The target is a DUF4265 domain-containing protein from Pseudomonas.

Target sequence: MAPHSPSELRKLVFELVPDEDDYPPVASEAIWGIRLGPSEYRLDNTPWYVYGASKGDVVTAVARDGELIAKCVVRQGGHSTLRVYAEGDARKAKVVREITRRGGVCSVSSKCSLFAVDIPPDVAFAAIDDYLSGAVEDGEVEYEDACLQHPGIDRERVLECLSLPTLADIVAK

Starting binder sequence: SEELFSEIIEELLKIFMLLSEEDKEEAIEALQEELEEALENGEDEELIEALYRLLKAFAGANVYDFPGEVVYPYNFSEIIR

Modelled complex:
């Protein structure tokens, strides 16, 4: 990827429709994108609520009322995304450290127990997934798949993840 | 201008790179808190973009990442499906 000007940085708005359990608890999520072309943007940070898109993916967006509204993923970048809930500052800090040690990149707020995990294409998905699976068994965390792009992930798990709401499915609801 | 802002980021990065590892970590945490406050207060998008760009320059590609605009969840039982 060639370096490109930060002036190509744009705010992309992903519209979300809460499900029957009122999740996600927000109507939209803003994610930074690098403009690659007239309607194409590469996601520059990790989504917290959007399913089916990861940092590094290329999405289309259209202008509406002064905002850029994201519509669909047109190229995957090879990153996987997980969401982790770890209640308690010490517990959250420990879990973030353990994920970071294994090559994951966490998007964290000091004000909530939810955080997003980016797993770059060259990082072993299993290293992070095995850790989190054990932490679930120990009652330390809960976590969910948001977007699975790594090769070698169990087929049934990938198919179940693909059944989660996507940009198109969310808009259709 | 974009050229001036890029030069300012480069100068701040030079200062940042001279800090101890502990001070670098504290600077990143402080920028993260500033970005979170700017988002919560609905501050001007130019400021939010500037804070995001500084945080990325300091934290690097794989160290720390922050969503652009996030409304924090109020009920975590709803993340489990």
């Amino acid at each position: 990827m060639a370096p490109h000007s930060p002036s190509e940085l744009r705010k992309l708005v992903f519209e979300l429709v809460p499900d029957e359990d009122d999740y996600p608890p927000v109507a939209s999520e803003a994610i930074w994108g690098i403009r690659l072309g007239p309607s194409e943007y590469r996601l520059d940070n990790t989504p917290w609520y959007v399913y089916g898109a990861s940092k590094g993916d290329v999405v289309t967006a259209v202008a509406r009322d002064g905002e850029l509204i994201a519509k669909c993923v047109v190229r995957q970048g090879g990153h996987s995304t997980l969401r982790v809930y770890a209640e308690g500052d010490a517990r959250k800090a420990k879990v973030v450290r353990e994920i970071t040690r294994r090559g994951g990149v966490c998007s964290v707020s000091s004000k909530c127990s939810l955080f997003a995990v980016d797993i770059p294409p060259d990082v072993a998905f299993a290293a992070i997934d095995d850790y989190l699976s054990g932490a679930v068994e120990d009652g330390e965390v809960e976590y969910e798949d948001a977007c699975l792009q790594h090769p070698g992930i169990d087929r049934e798990r990938v198919l179940e993840c693909l059944s989660l709401p996507t940009l198109a499915d969310i808009v259709a609801k | 201008s974009e050229e001036l802002f890029s030069e300012i980021i480069e100068e701040l990065l030079k200062i940042f790179m001279l800090l101890s590892e502990e001070d670098k970590e504290e600077a990143i945490e402080a920028l993260q808190e500033e970005l979170e406050e700017a988002l919560e207060n609905g501050e001007d998008e130019e400021l939010i973009e500037a804070l995001y760009r500084l945080l990325k320059a300091f934290a690097g590609a794989n160290v720390y990442d922050f969503p652009g605009e996030v409304v924090y969840p109020y009920n975590f039982s709803e993340i489990i499906r």

All structures and binding effects described here come from computation and have not been measured.

Problem: What does mutating binder proline 67 to leucine do?

Solution: Predicted binding stays about the same, so the starting design remains the template, the best design so far. Loop residue Pro67 rests against target Trp48. Leucine loses that contact and the binder shifts, at no evident cost.

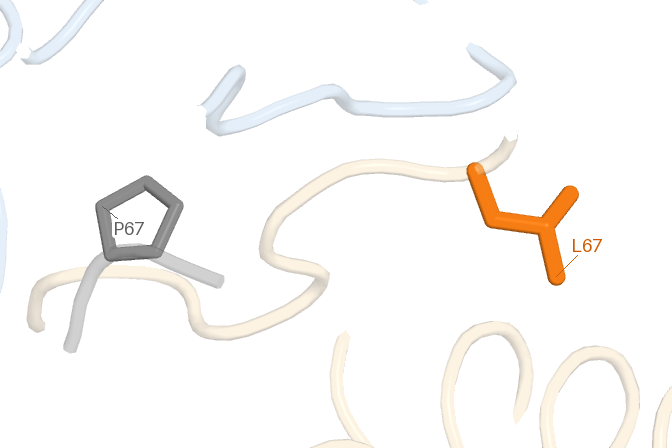
Proline 67 to leucine, with the old side chain gray and the new one orange; target residues, blue in these close-ups, are too distant to appear. Each close-up shows one of several predicted models, with close polar atoms joined by dashes; some don't hold up in repeat predictions, and the text doesn't count them.

Problem: What follows from glutamate 2 to methionine with arginine 81 to glutamate?

Solution: The pair is predicted to leave binding much as it is, and is dropped. In helix 1, Met2 loses Glu2's contact with target Ser7, while neither residue at the tail position 81 holds the target. The binder shifts and its Val71 gains backbone pairing with target Ala27, without net benefit.

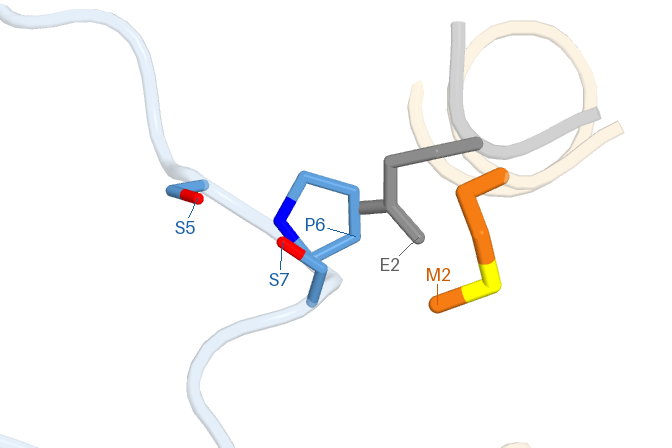
Glutamate 2 to methionine, with target Ser5, Pro6 and Ser7.

Problem: How does isoleucine 79 to valine fare?

Solution: No real change in binding is predicted, and the template stands. In helix 4, Ile79 grazes target Tyr23, whereas the smaller valine settles against target Pro25 in a shifted pose.

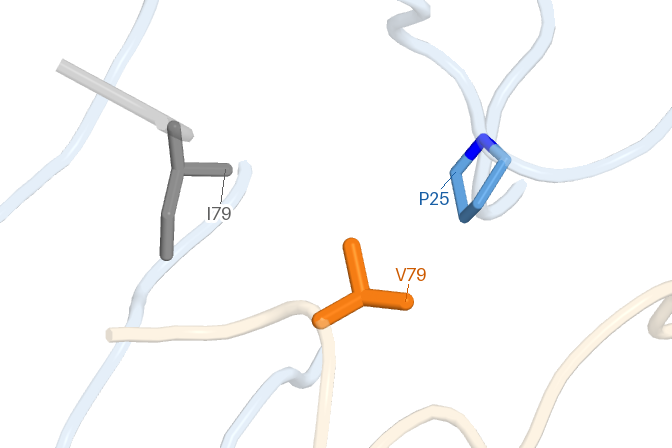
Isoleucine 79 to valine, with target Pro25.

Problem: What about arginine 53 to serine with glutamate 78 to histidine?

Solution: Predicted binding holds level, so neither is kept. Shortening Arg53 in helix 3 removes most of its packing against target Pro6 and Leu9. In helix 4, His78 reaches target Asp21 and Tyr23 as the pose shifts, hydrogen bonding to the Asp21 backbone, where Glu78 has no lasting contact. Loss and gain may cancel.

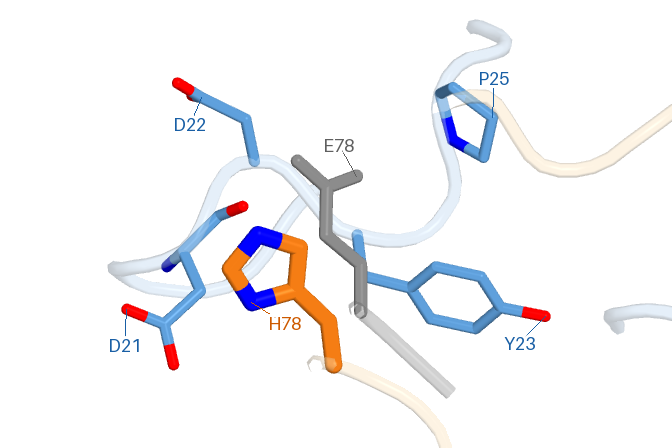
Glutamate 78 to histidine, with target Asp21, Asp22, Tyr23 and Pro25.

Problem: What happens with leucine 39 to phenylalanine and glutamate 49 to tyrosine?

Solution: This step is predicted to improve binding and becomes the template. Phe39 in helix 2 lies against target Lys11 and Trp32, where leucine has no stable contact. In helix 3, position 49 leaves target Leu9 and Trp32, its new tyrosine covering His4, Ser5 and Pro6 and hydrogen bonding to the His4 backbone.

Broad aromatic rings plausibly suit these surfaces, though neither mutation can be credited alone. The binder also repositions: its Glu29 gains hydrogen bonds to target Ser110, and its Glu40 loses a salt bridge to target Lys111.

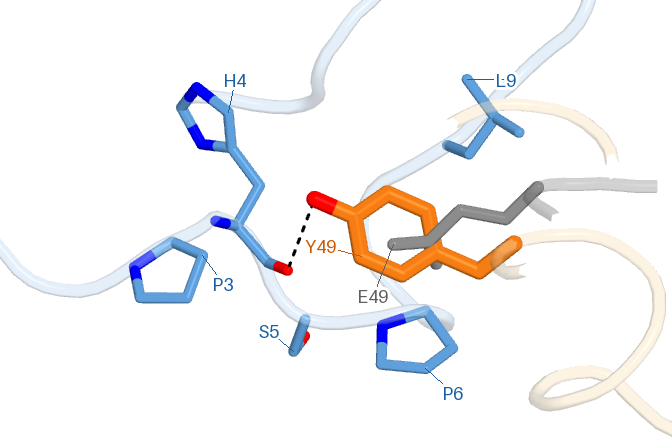
Glutamate 49 to tyrosine, with target Pro3, His4, Ser5, Pro6 and Leu9.

Problem: What is the effect of glutamate 29 to glutamine?

Solution: It is predicted to impair binding severely and is discarded. Glu29 in helix 2 hydrogen bonds to both the backbone and side chain of target Ser110. A neutral amide may accept these bonds less well than a carboxylate, but the variant cannot be placed reliably enough to tell.

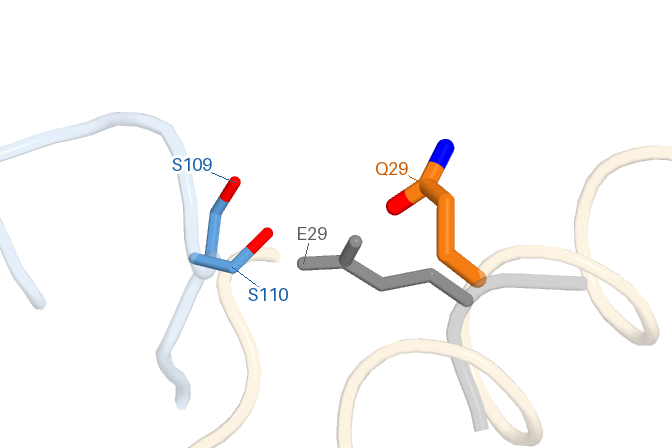
Glutamate 29 to glutamine, with target Ser109 and Ser110.

Problem: What comes of glutamate 36 to valine with glutamate 40 to leucine?

Solution: The pair is predicted to impair binding greatly, so the template stays. Both helix 2 glutamates form salt bridges with target Lys11, and Glu36 also hydrogen bonds to target Trp32. Hydrocarbon side chains can do neither, which probably explains why no dependable complex emerges.

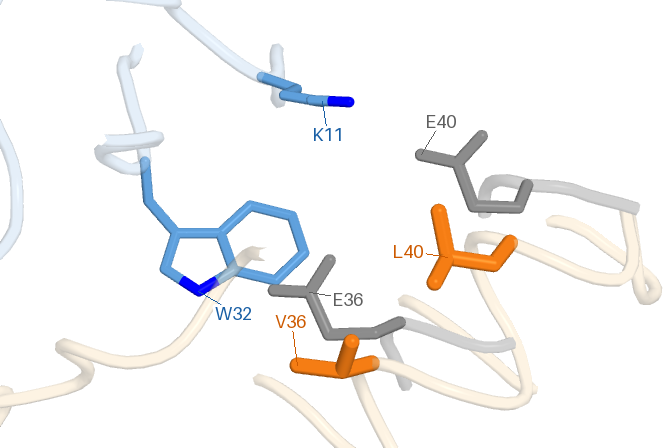
Glutamate 36 to valine and glutamate 40 to leucine, with target Lys11 and Trp32.

Problem: How do tyrosine 64 to phenylalanine and proline 67 to lysine fare?

Solution: Together they are predicted to impair binding sharply, and are set aside. In the template's loop, Tyr64 touches target Val96 and Val108, and Pro67 touches target Trp48. The variant's placement is uncertain. Leucine at 67 is tolerated in the starting design, so losing proline may not be the whole story; the added charge or missing hydroxyl could matter.

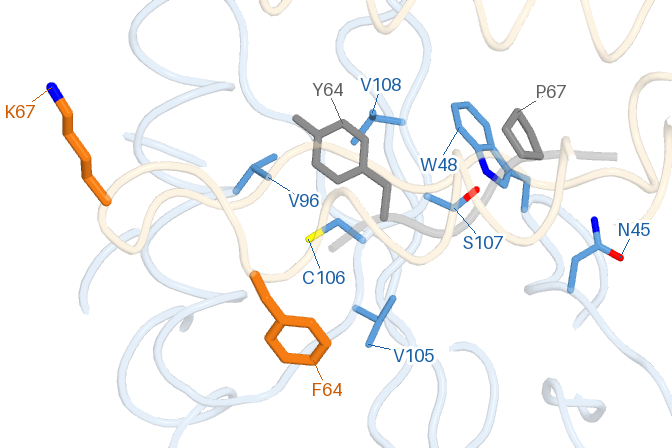
Tyrosine 64 to phenylalanine and proline 67 to lysine, with target residues including Trp48, Val96 and Val108.

Problem: What does valine 63 to glycine do?

Solution: This mutation is predicted to improve binding markedly and enters the template. Loop residue Val63 packs against target Thr100, while glycine only brushes target Val105 and Cys106. Elsewhere, binder Tyr49 and Tyr52 gain contact with target Pro3. The local contacts do not explain the gain, though glycine's flexibility may let the loop settle more comfortably.

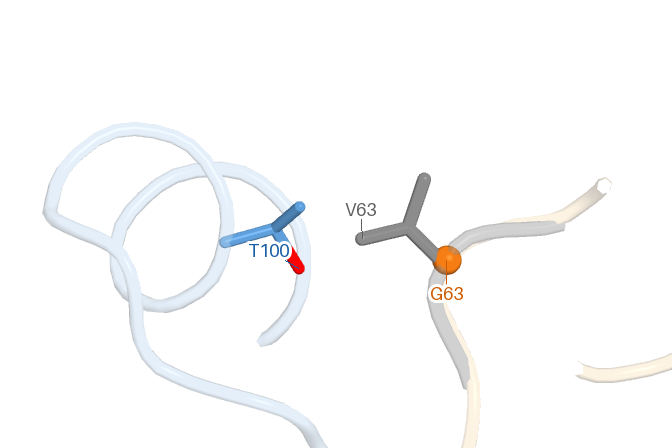
Valine 63 to glycine, with target Thr100.

Problem: What follows from glutamate 46 to isoleucine?

Solution: Binding is predicted to be essentially unaffected, and the mutation is not kept. Glu46 in helix 3 leans on target Pro6, which isoleucine hardly reaches, so the more hydrophobic side chain adds no packing.

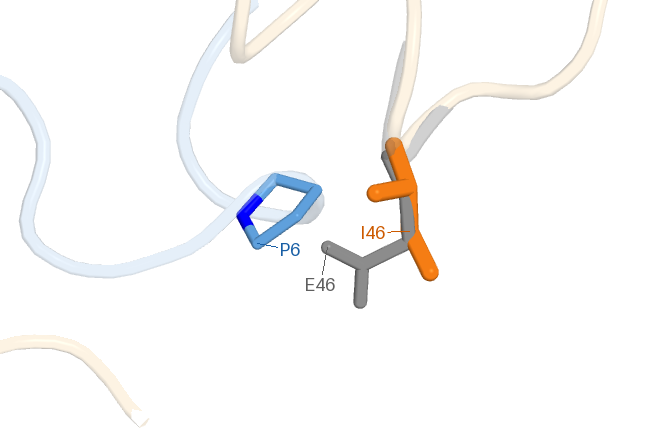
Glutamate 46 to isoleucine, with target Pro6.

Problem: What about tyrosine 64 to glutamine with proline 73 to isoleucine?

Solution: The step is predicted to improve binding substantially, giving a new template. Gln64 retains only faint contact with target Val96 and Val108, so the loop evidently can do without a ring here. Pro73, just past the binder's strand, scarcely meets target Pro25. Ile73 packs against target Pro18, Pro25, Val26 and Ala27 and pairs with the Pro25 backbone.

Unlike proline, isoleucine has a backbone NH to donate, so it may extend the strand pairing while covering a hydrophobic patch. Its share of the gain is not isolated, however.

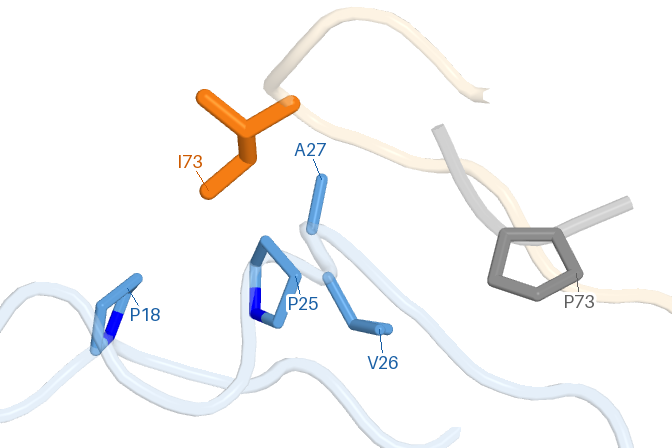
Proline 73 to isoleucine, with target Pro18, Pro25, Val26 and Ala27.

Problem: What happens with leucine 35 to methionine and aspartate 65 to phenylalanine?

Solution: This combination is predicted to impair binding heavily and is rejected. Leu35 in helix 2 rests on target Trp32. Loop residue Asp65 hydrogen bonds to target Thr46, forms a salt bridge with Lys55 and pairs with the Cys106 backbone. A bulky, uncharged ring in that polar site is the likelier culprit, but there is no trustworthy pose to confirm it.

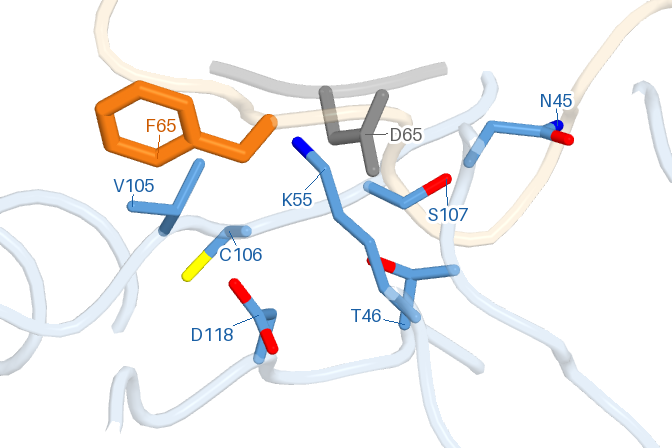
Aspartate 65 to phenylalanine, with target residues including Asn45, Thr46, Lys55 and Cys106.

Problem: How do lysine 56 to serine and valine 71 to threonine fare?

Solution: They are predicted to impair binding, and the template is retained. Ser56 in helix 3 loses the lysine's salt bridge and hydrogen bond to target Asp44. In the strand, Thr71 keeps valine's backbone pairing with target Ala27 and Ser28 and adds a hydrogen bond to Ser28. The lost charge pair is the more probable cause.

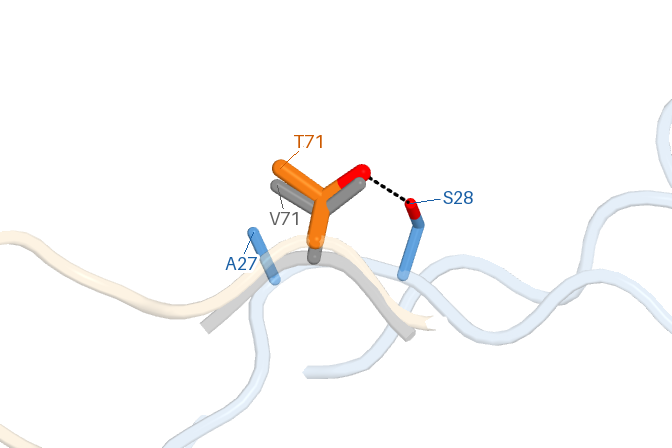
Valine 71 to threonine, with target Ala27 and Ser28.

Problem: What is the effect of phenylalanine 39 to tyrosine?

Solution: The prediction for binding barely moves, so Phe39 stays. Either ring packs from helix 2 against target Lys11 and Trp32. Tyrosine's added hydrogen bond to the Lys11 backbone brings no clear advantage.

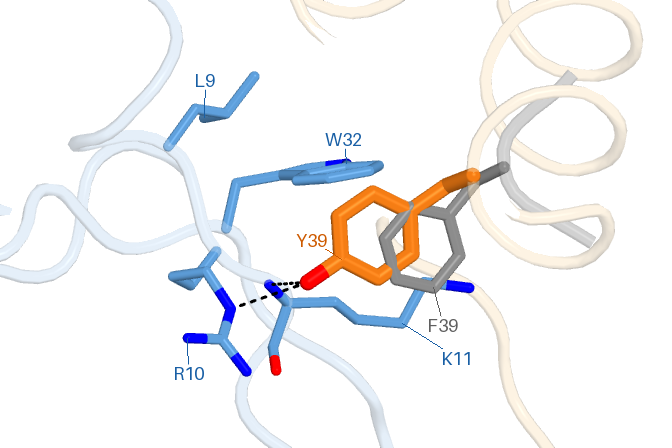
Phenylalanine 39 to tyrosine, with target Leu9, Arg10, Lys11 and Trp32.

Problem: What comes of glutamate 36 to aspartate with glutamate 69 to asparagine?

Solution: These mutations are predicted to impair binding and are not adopted. Asp36 in helix 2 preserves the salt bridge to target Lys11. In the strand, Asn69 still pairs with the backbone of target Ala30, but offers Lys11 a neutral hydrogen bond in place of a salt bridge. Less negative charge around this lysine may be responsible, although the shorter reach at 36 could contribute.

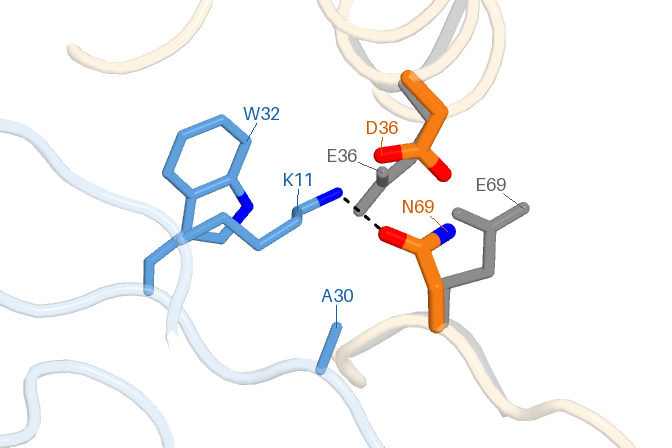
Glutamate 69 to asparagine and glutamate 36 to aspartate, with target Lys11, Ala30 and Trp32.

Problem: What does arginine 81 to glutamine do?

Solution: Predicted binding is about unchanged, as is the template. Neither side chain at the binder's last position makes a persistent contact with the target.

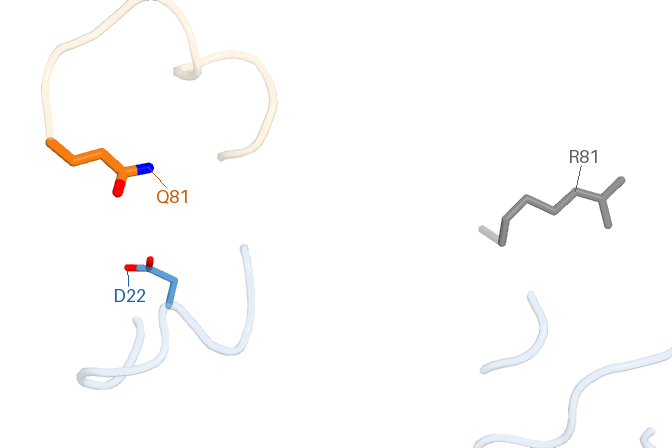
Arginine 81 to glutamine, with target Asp22.

Problem: What follows from valine 71 to glutamate with isoleucine 80 to leucine?

Solution: The step is predicted to be neutral for binding and is not carried forward. Glu71 keeps the strand's pairing with target Ala27 and Ser28, adding packing on the first and a hydrogen bond to the second. In helix 4, either residue at 80 merely skims target Cys112. At 71, the backbone seems to matter more than the side chain.

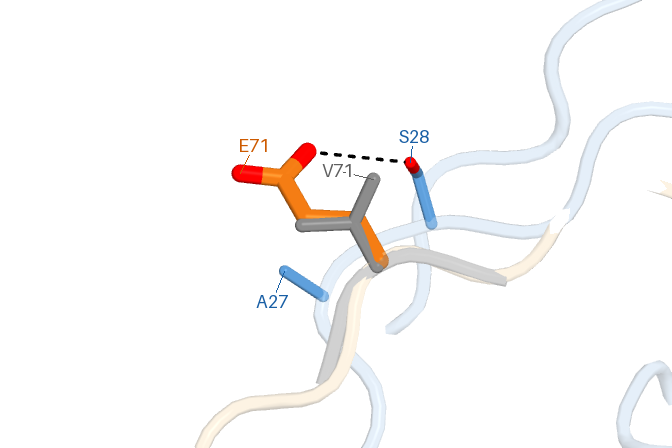
Valine 71 to glutamate, with target Ala27 and Ser28.

The best design carries leucine 39 to phenylalanine, glutamate 49 to tyrosine, valine 63 to glycine, tyrosine 64 to glutamine and proline 73 to isoleucine. It is predicted to bind far better than the starting design.

Final binder sequence: SEELFSEIIEELLKIFMLLSEEDKEEAIEALQEELEEAFENGEDEELIYALYRLLKAFAGANGQDFPGEVVYIYNFSEIIR

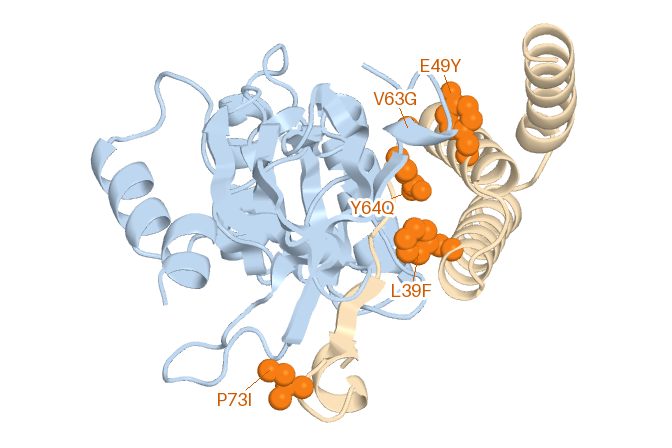
The final complex, with the target pale blue, the binder pale orange and the mutated side chains as orange spheres.

For this target, the predictions favor a binder whose residues 69 to 73 pair with the target backbone from Pro25 to Ala30, ending in a hydrophobic residue such as Ile73. They favor an aromatic ring at binder position 39 against target Lys11 and Trp32, tyrosines at 49 and 52 over the target's N-terminal stretch, and glycine at 63.

The favored polar anchors are binder Glu29 at target Ser110, Glu36 and Glu69 at target Lys11, Asp65 at target Thr46 and Lys55, and Lys56 at target Asp44. Avoid neutralizing these anchors or making them hydrophobic: every step that does so is predicted to impair binding, although only Glu29 is tested alone.